# Designing an antibody Fv against a Pontibacterium RRM domain-containing protein

Target, an RRM domain-containing protein from Pontibacterium (possibly one domain of it): MEKIQMIIAINNLPSDTSIHDVCELFFSDNRIENISFSEEGNAERVIAWIRFNQMSRVELNRNVGRLNQHFHKQRRLEAYAPLFFN

Starting Fv, with heavy (H:) and light (L:) chains each numbered sequentially: VH: EVQLVESGGGVVQPGRSLRLSCAASGFTFSRVDMHWVRQAPGKGPEWVAVIYGRGGRTHSADSVKGRFTISRDNSFNTLYLQMNSLGPEDTAVYYCARNPDPRIVFISADPLAFWGQGTLVTVSS VL: QSVLTQPPSVSGAPGQRVTISCTGSSSNKGSIFGFHWYQQLPGRAPKLLIFDSNKRPSGVPDRFSGSKSGTSASLAITGLQTEDEAYYYCQSFDNKKLLIVFGGGTKVTVL

Modelled complex:
């Protein structure tokens, strides 16, 4: 049976964003399984990809709602929960 | 080809200082996070410190905080570890290491994909 | 105190399967990211063998595999070969202390 991955993507992060910064955005939630980064177009911004274990879709969406359009280091973040299957 | 070459190890007396260097080539040094990891004889690795590729922020293990300083010179593709107030517990092979290339989709940002061959630091009287 | 616990040694004959466990301590339960594995041949630096619990970098043979269950991880080596005799370390990330943490290592002996 396929499982939907519990992933949040955060766009428009500063290019110097670290694992530390992302952990703080989630208050070091102990359900974070990993964090990865990818570059946006001109490498002046990064996308953070955060995978969670044992987080419900409801809780995931609450985090998306909290972070989407949130101001962080003078940037408006864009957060969403992409649909990935294992 | 990614290459990391550590230097500056040696024998020092307790209480003294030592500065390690790591020469990097084969990648865009300024874009990647760099780490020091040490391994005492007969023991597993112990992470020491990270310096981020952009912004230059650092974090260190509690065991070395206040005594060791990680730094980098992006103009010369060189990573440094300044080690002050050395004790016998600091005796180890010191490796520099880097995370995966951020341009290649790698699932996690925390594995250490490339390691140097290490430089030995011995602290003895 | 070690954050990640591994058995000190395992052994097997050529062609057999061995497994190595990696268990987070109760004090750091849930603050540990996924697991990565390193092989360290005698006299050499560690080399990334498995990342994100079950993925292999290019060039790592498929007889190496990994899995995760809760706060524990396992590395399996099938078709054991003499060149697999090495130390194996697991690694994770403590997201509260922002530290990379390693296990104490497991010596694999090929009989």
């Amino acid at each position: 049976m396929e499982k939907i991955q519990m992933i949040i993507a955060i766009n428009n992060l500063p290019s110097d964003t670290s694992i530390h910064d992302v952990c703080e955005l989630f208050f070091s939630d102990n359900r974070i399984e990993n964090i990865s980064f990818s570059e946006e177009g001109n490498a002046e911004r990064v996308i953070a990809w955060i995978r969670f274990n044992q987080m419900s879709r409801v809780e995931l969406n609450r985090n998306v709602g909290r972070l989407n359009q949130h101001f962080h280091k003078q940037r408006r973040l864009e957060a969403y929960a992409p649909l990935f299957f294992n | 080809e990614v290459q990391l070459v550590e230097s500056g190890g040696g024998v020092v007396q307790p209480g003294r200082s030592l500065r390690l260097s790591c020469a990097a080539s084969g990648f865009t040094f300024s874009r990647v996070d760099m780490h020091w990891v040490r391994q005492a004889p007969g023991k597993g690795p112990e992470w020491v410190a990270v310096i981020y590729g952009r912004g230059g922020r650092t974090h260190s293990a509690d065991s070395v905080k206040g005594r060791f300083t990680i730094s980098r010179d992006n103009s010369f593709n060189t990573l440094y570890l300044q080690m002050n107030s050395l004790g016998p517990e600091d005796t180890a092979v010191y490796y520099c290491a880097r995370n995966p290339d951020p341009r290649i989709v790698f699932i996690s940002a925390d594995p250490l994909a490339f390691w140097g061959q290490g430089t030995l630091v011995t602290v003895s009287s | 105190q070690s954050v990640l616990t591994q058995p000190p040694s395992v052994s097997g004959a050529p062609g057999q399967r061995v497994t190595i466990s990696c268990t987070g301590s109760s004090s750091n339960k849930g603050s540990i990211f996924g697991f990565h594995w390193y092989q360290q041949l005698p006299g050499r630096a560690p080399k990334l063998l498995i990342f994100d619990s079950n993925k292999r970098p290019s060039g790592v043979p498929d007889r190496f595999s990994g899995s995760k269950s809760g706060t524990s991880a396992s590395l399996a080596i099938t078709g054991l070969q003499t060149e697999d005799e090495a130390y194996y370390y697991c690694q994770s990330f403590d997201n509260k202390k922002l530290l990379i943490v390693f296990g104490g290592g497991t010596k694999v002996t090929v009989l």

All structures here are computed, so every effect on binding is a prediction rather than a measurement.

## Design 1: H:Arg52 and H:Trp106

Problem: What happens with arginine in place of H:Tyr52 and tryptophan in place of H:Phe106?

Solution: The design ranks worse than the starting Fv, which remains the parent. In the parent, H:Tyr52 in CDR-H2 rests against target Ser18, and H:Phe106 in CDR-H3 grazes target Ser36. The new complex cannot be modeled reliably, so contacts cannot show which replacement is responsible.

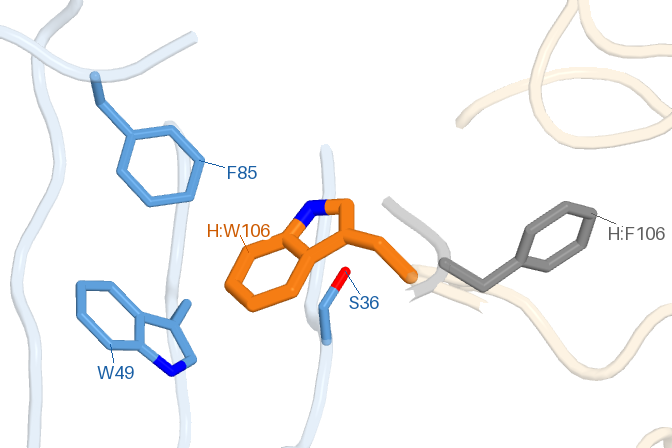
Tryptophan in place of H:Phe106 near target Ser36, Trp49 and Phe85, with the old side chain gray, the new one orange and target residues blue. Only one of the repeated predictions is pictured each time, with dashes for its possible hydrogen bonds; some don't hold up in repeat predictions, and the text doesn't count them.

## Design 2: H:Met31, H:Gln52 and L:His30

Problem: What follows from methionine in place of H:Arg31, glutamine in place of H:Tyr52 and histidine in place of L:Gly30?

Solution: The predicted effect is negative, and the parent stays. H:Arg31 in CDR-H1 has a salt bridge to target Glu39 that methionine cannot make. Glutamine removes the ring lying against target Ser18, and histidine adds bulk in CDR-L1 near target Asn30. Without a dependable model of the complex, these remain possible causes.

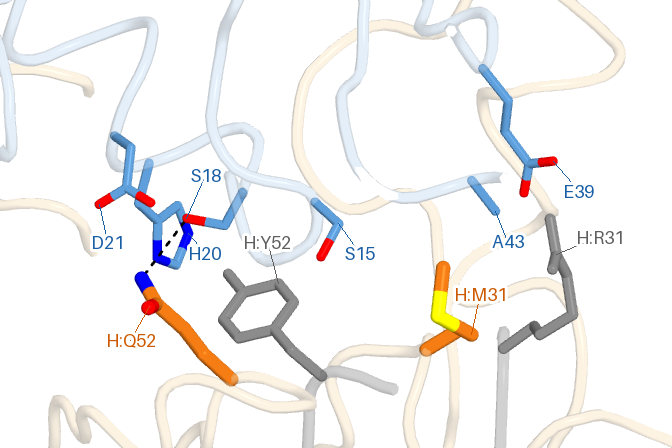
Glutamine in place of H:Tyr52 and methionine in place of H:Arg31, with target Ser18, His20 and Glu39.

## Design 3: H:Arg102 and L:Ser34

Problem: How does the Fv fare with arginine in place of H:Pro102 and serine in place of L:Gly34?

Solution: It scores far above the parent, and both replacements carry forward. The CDR-H3 proline only brushes target Phe37 and Ser38, whereas arginine hydrogen-bonds to the backbone of target Thr17 and lies against Phe37 and Glu39. Its length and positive charge plausibly suit this acidic neighborhood.

In CDR-L1, serine keeps glycine's backbone hydrogen bond with target Glu33 and adds a bond through its hydroxyl. L:Asn95 also gains a bond to the backbone of target Ser28. Neither replacement can be credited alone.

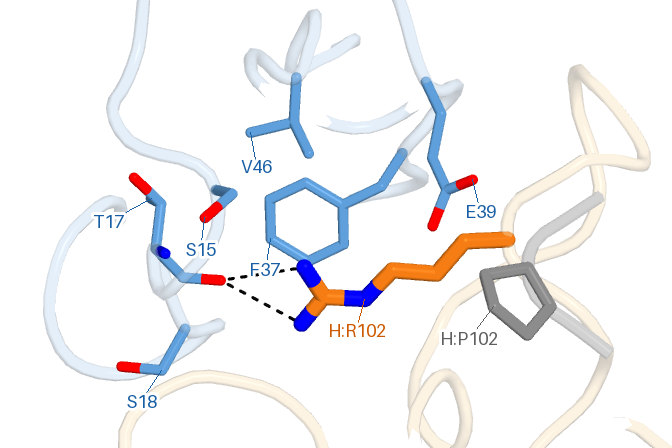
Arginine in place of H:Pro102, with target Thr17, Phe37 and Glu39.

## Design 4: L:Val95 and L:Trp100

Problem: What comes of valine in place of L:Asn95 and tryptophan in place of L:Ile100, both in CDR-L3?

Solution: The pair is predicted to be advantageous, and this design becomes the parent. Valine gives up asparagine's side-chain bonds to the backbone of target Ser28 and Asp29, but keeps its own backbone bond to Ser28 and meets target Ile32. Tryptophan reaches target Ile19 and His20, where isoleucine has no lasting contact. The added nonpolar packing may outweigh the lost bonds and the loss of contact between H:Val105 and target Trp49.

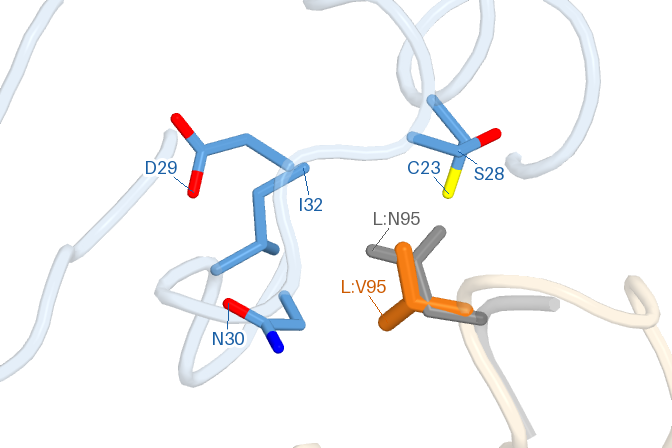
Valine in place of L:Asn95, with target Ser28, Asp29 and Ile32.

## Design 5: L:His31 and L:Ile93

Problem: What is the effect of histidine in place of L:Ser31 and isoleucine in place of L:Phe93?

Solution: By the model, this design is far less likely to bind, and it is dropped. The CDR-L3 phenylalanine sits against target Ile19 and His20, which the shorter isoleucine seems unable to reach. Histidine, like serine, only skims target Asn30. L:Val95 loses target Ile32, and new CDR-H3 contacts with target Trp49 and Ser36 apparently do not compensate.

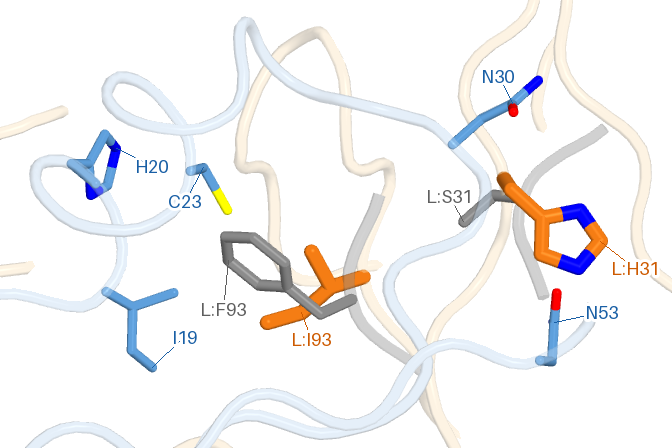
Isoleucine in place of L:Phe93 and histidine in place of L:Ser31, with target Ile19, His20 and Asn30.

## Design 6: H:Thr108 and L:Thr31

Problem: How does threonine in place of both H:Ser108 and L:Ser31 compare with the parent?

Solution: It scores below the parent, which is retained. H:Ser108 in CDR-H3 hydrogen-bonds to target Asn34, while threonine merely presses against it, perhaps because the extra methyl group redirects the hydroxyl. L:Thr31 picks up target Asn53. Target Arg51 gains a salt bridge with L:Asp52 but also comes near the positively charged L:Lys55.

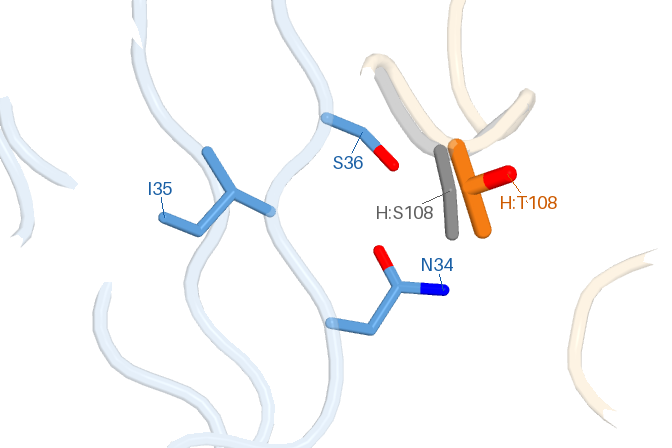
Threonine in place of H:Ser108, with target Asn34, Ile35 and Ser36.

## Design 7: H:Thr106, L:Glu31 and L:Val98

Problem: What happens with threonine in place of H:Phe106, glutamate in place of L:Ser31 and valine in place of L:Leu98?

Solution: The set is predicted to be severely damaging and is discarded. In the parent, L:Leu98 in CDR-L3 covers target His20 and Cys23 and bonds to His20 through its backbone, while the other two positions hardly meet the target. Valine may be too short, but no trustworthy model of the complex is available to check this.

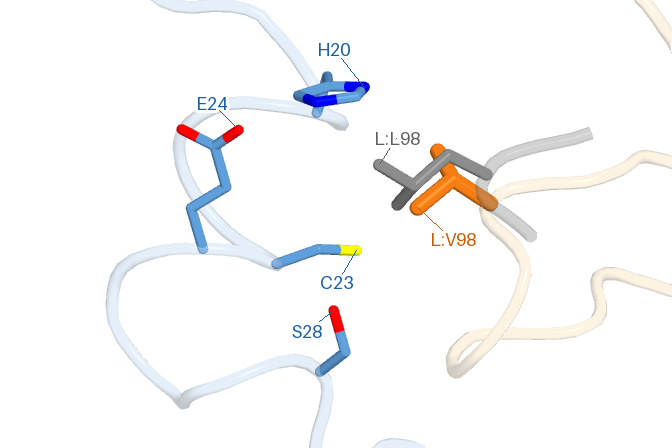
Valine in place of L:Leu98, with target His20 and Cys23.

## Design 8: H:Pro102, L:Gly34 and L:Asn95

Problem: Where does a design rank with proline in place of H:Arg102, glycine in place of L:Ser34 and asparagine in place of L:Val95?

Solution: It ranks far worse, so these starting residues are not restored. Proline loses arginine's hold on target Thr17, Phe37 and Glu39, and H:Ala109 also leaves Phe37. Glycine keeps only the backbone-to-backbone bond with target Glu33. Asparagine regains its polar bonds but gives up target Ile32. The result supports the joint value of the earlier replacements without separating them.

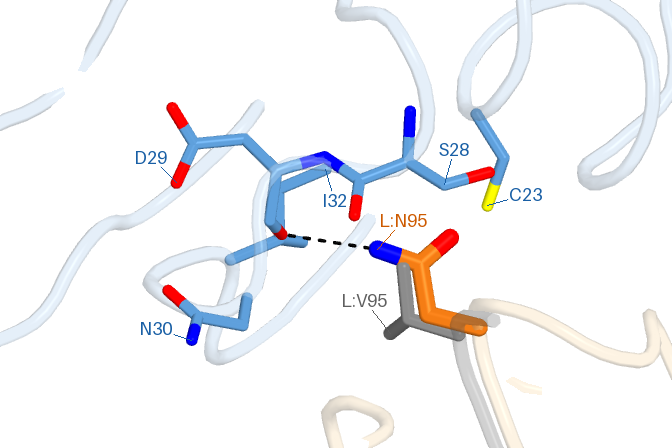
Asparagine in place of L:Val95, with target Cys23, Ser28, Asp29 and Ile32.

## Design 9: H:Glu103, H:Leu106 and L:Ile52

Problem: What results from glutamate in place of H:Arg103, leucine in place of H:Phe106 and isoleucine in place of L:Asp52?

Solution: The predicted effect is strongly negative, and the parent stands. The old residues only graze target Glu39, Ser36 and Asn34, respectively, and the new ones form nothing firm, so contacts explain little. Charge may matter: CDR-H3 gains an acid near target Glu39, while CDR-L2 loses one near target Arg51.

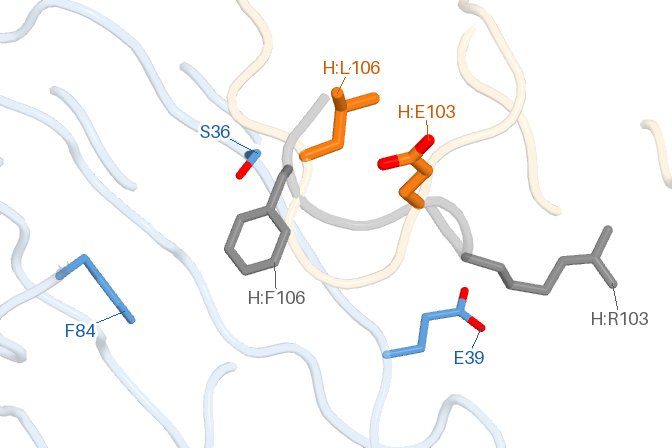
Leucine in place of H:Phe106 and glutamate in place of H:Arg103, with target Ser36, Glu39 and Phe84.

## Design 10: H:Gln54 and L:Pro95

Problem: How do glutamine in place of H:Arg54 and proline in place of L:Val95 fare?

Solution: The model rates this design less likely to bind, and it is set aside. The CDR-H2 arginine lies along target Ser15 and Asp16, while glutamine keeps only Asp16. Proline loses the backbone bond to target Ser28, plausibly because it has no amide hydrogen, and only brushes the surrounding residues. Either loss could contribute.

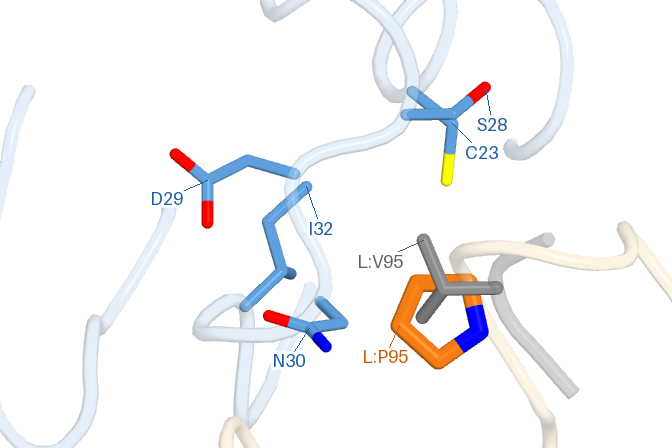
Proline in place of L:Val95, with target Cys23, Ser28 and Ile32.

## Design 11: H:Gly57 and H:Pro109

Problem: What follows from glycine in place of H:Arg57 and proline in place of H:Ala109?

Solution: The design scores far below the parent and is not kept. Glycine removes a CDR-H2 salt bridge to target Asp21 and a bond to the backbone of target Asp16, though it also ends a possible repulsion from target Lys73. Proline trades alanine's backbone bond with target Ile35 and contact with Phe37 for contact with Ile19. CDR-H3 finds new backbone bonds to target Phe37 and Glu39, but H:Arg102 and H:Ser108 lose their hydrogen bonds.

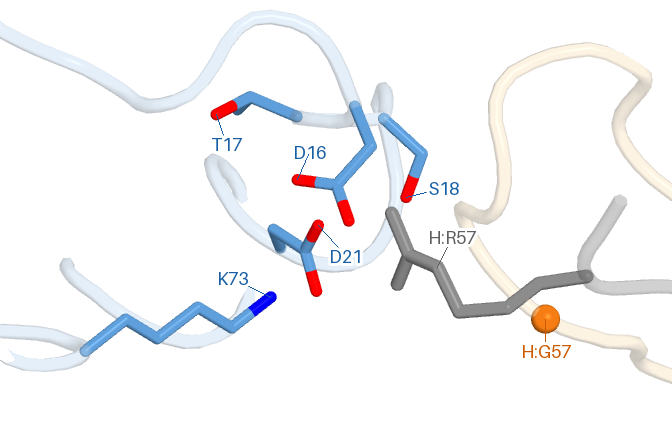
Glycine in place of H:Arg57, with target Asp16, Asp21 and Lys73.

## Design 12: L:Asn31 and L:Val93

Problem: What comes of asparagine in place of L:Ser31 and valine in place of L:Phe93?

Solution: This pair ranks worse, leaving the parent unchanged. Neither new residue holds a stable contact. L:Phe33 slips from target Glu33 and Asn34 while gaining Cys23, and L:Val95 loses target Ile32. Valine, like isoleucine earlier, misses target Ile19 and His20. This suggests the ring matters, although both designs also replace L:Ser31.

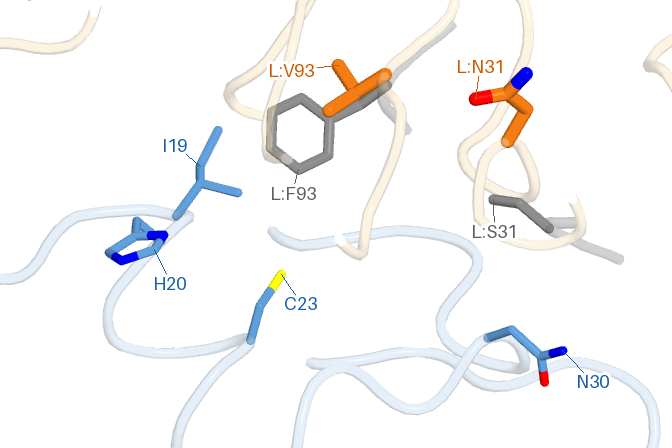
Valine in place of L:Phe93 and asparagine in place of L:Ser31, with target Ile19, His20 and Asn30.

## Design 13: H:Arg109 and L:Leu30

Problem: What is the effect of arginine in place of H:Ala109 and leucine in place of L:Gly30?

Solution: The pair is predicted to be highly damaging, so the parent stays. Both original residues are small and bond through their backbones, H:Ala109 to target Ile35 and L:Gly30 to target Asn30. Bulky side chains may prevent such close approach, though the new complex is too uncertain to confirm it.

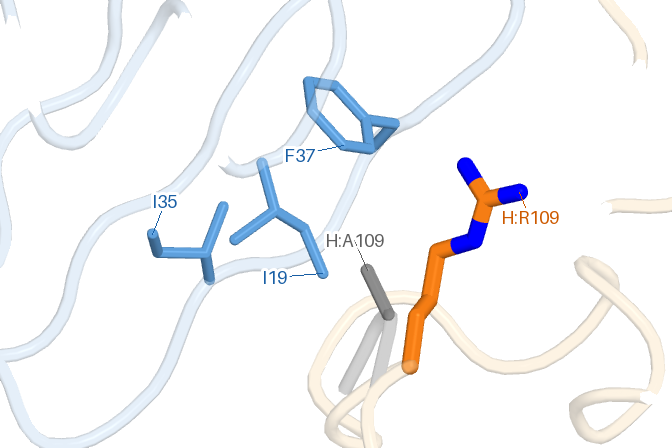
Arginine in place of H:Ala109, with target Ile19, Ile35 and Phe37.

## Design 14: H:Leu111, L:Thr29 and L:Asn53

Problem: What happens with leucine in place of H:Pro111, threonine in place of L:Lys29 and asparagine in place of L:Ser53?

Solution: The design ranks better and becomes the parent. None of the old residues has a lasting target contact, nor does the new CDR-H3 leucine. Threonine in CDR-L1 skims target Asn30, and asparagine in CDR-L2 skims target Glu33 and Arg51. Such light contacts hardly explain the gain. It may be indirect, since H:Val105 now meets target Ser38 and H:Ala109 settles against target Ile35.

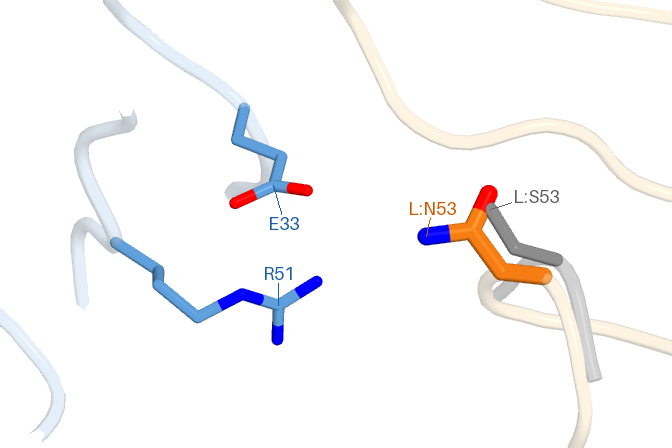
Asparagine in place of L:Ser53, with target Glu33 and Arg51.

## Design 15: H:Gln31 and H:His52

Problem: How do glutamine in place of H:Arg31 and histidine in place of H:Tyr52 fare?

Solution: They are predicted to be tolerated, scoring about level with the parent, which is kept. Glutamine loses the salt bridge to target Glu39. Histidine loses tyrosine's hydrogen bond to target His20 but still rests on Ser18. An aromatic ring may be what counts here, which would fit the poorer designs carrying arginine or glutamine at this position.

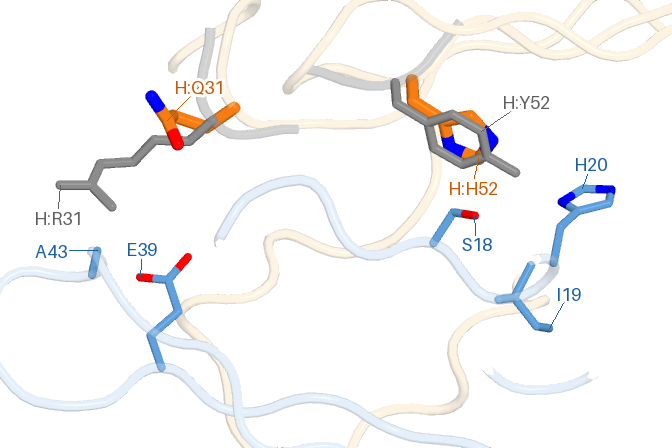
Histidine in place of H:Tyr52 and glutamine in place of H:Arg31, with target Ser18, His20 and Glu39.

## The resulting Fv

Design 14 is the best overall and scores far above the start, with a confidently modeled interface. It carries H:Arg102, H:Leu111, L:Thr29, L:Ser34, L:Asn53, L:Val95 and L:Trp100.

Final sequence: VH: EVQLVESGGGVVQPGRSLRLSCAASGFTFSRVDMHWVRQAPGKGPEWVAVIYGRGGRTHSADSVKGRFTISRDNSFNTLYLQMNSLGPEDTAVYYCARNPDRRIVFISADLLAFWGQGTLVTVSS VL: QSVLTQPPSVSGAPGQRVTISCTGSSSNTGSIFSFHWYQQLPGRAPKLLIFDNNKRPSGVPDRFSGSKSGTSASLAITGLQTEDEAYYYCQSFDVKKLLWVFGGGTKVTVL

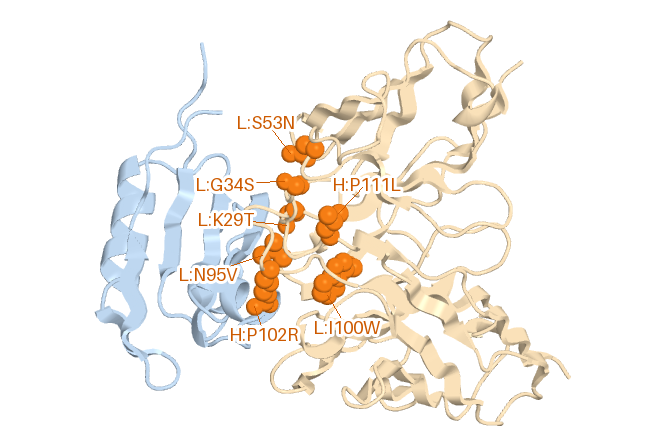
The final complex, with the target pale blue, the binder pale orange and side chains that differ from the start as orange spheres.

## What this target wants

Because replacements come in groups, preferences at single positions are inferences. The predictions favor large nonpolar side chains against the target helix bearing Ile19, His20 and Cys23, supplied by L:Phe93, L:Leu98 and L:Trp100, with L:Val95 alongside. They also favor long, basic residues nearby: H:Arg57 for target Asp16 and Asp21, and H:Arg102 for target Thr17, Phe37 and Glu39. Along the target strand from Glu33 to Phe37, they favor small residues that hydrogen-bond at close range, namely L:Ser34, H:Ser108 and H:Ala109.

A ring appears useful at H:Tyr52, while the H:Arg31 salt bridge looks dispensable. The predictions argue against shrinking L:Phe93 or L:Leu98, enlarging H:Ala109 or L:Gly30, adding negative charge near target Glu39, and placing proline at L:Val95 or H:Ala109, where the backbone bonds to the target.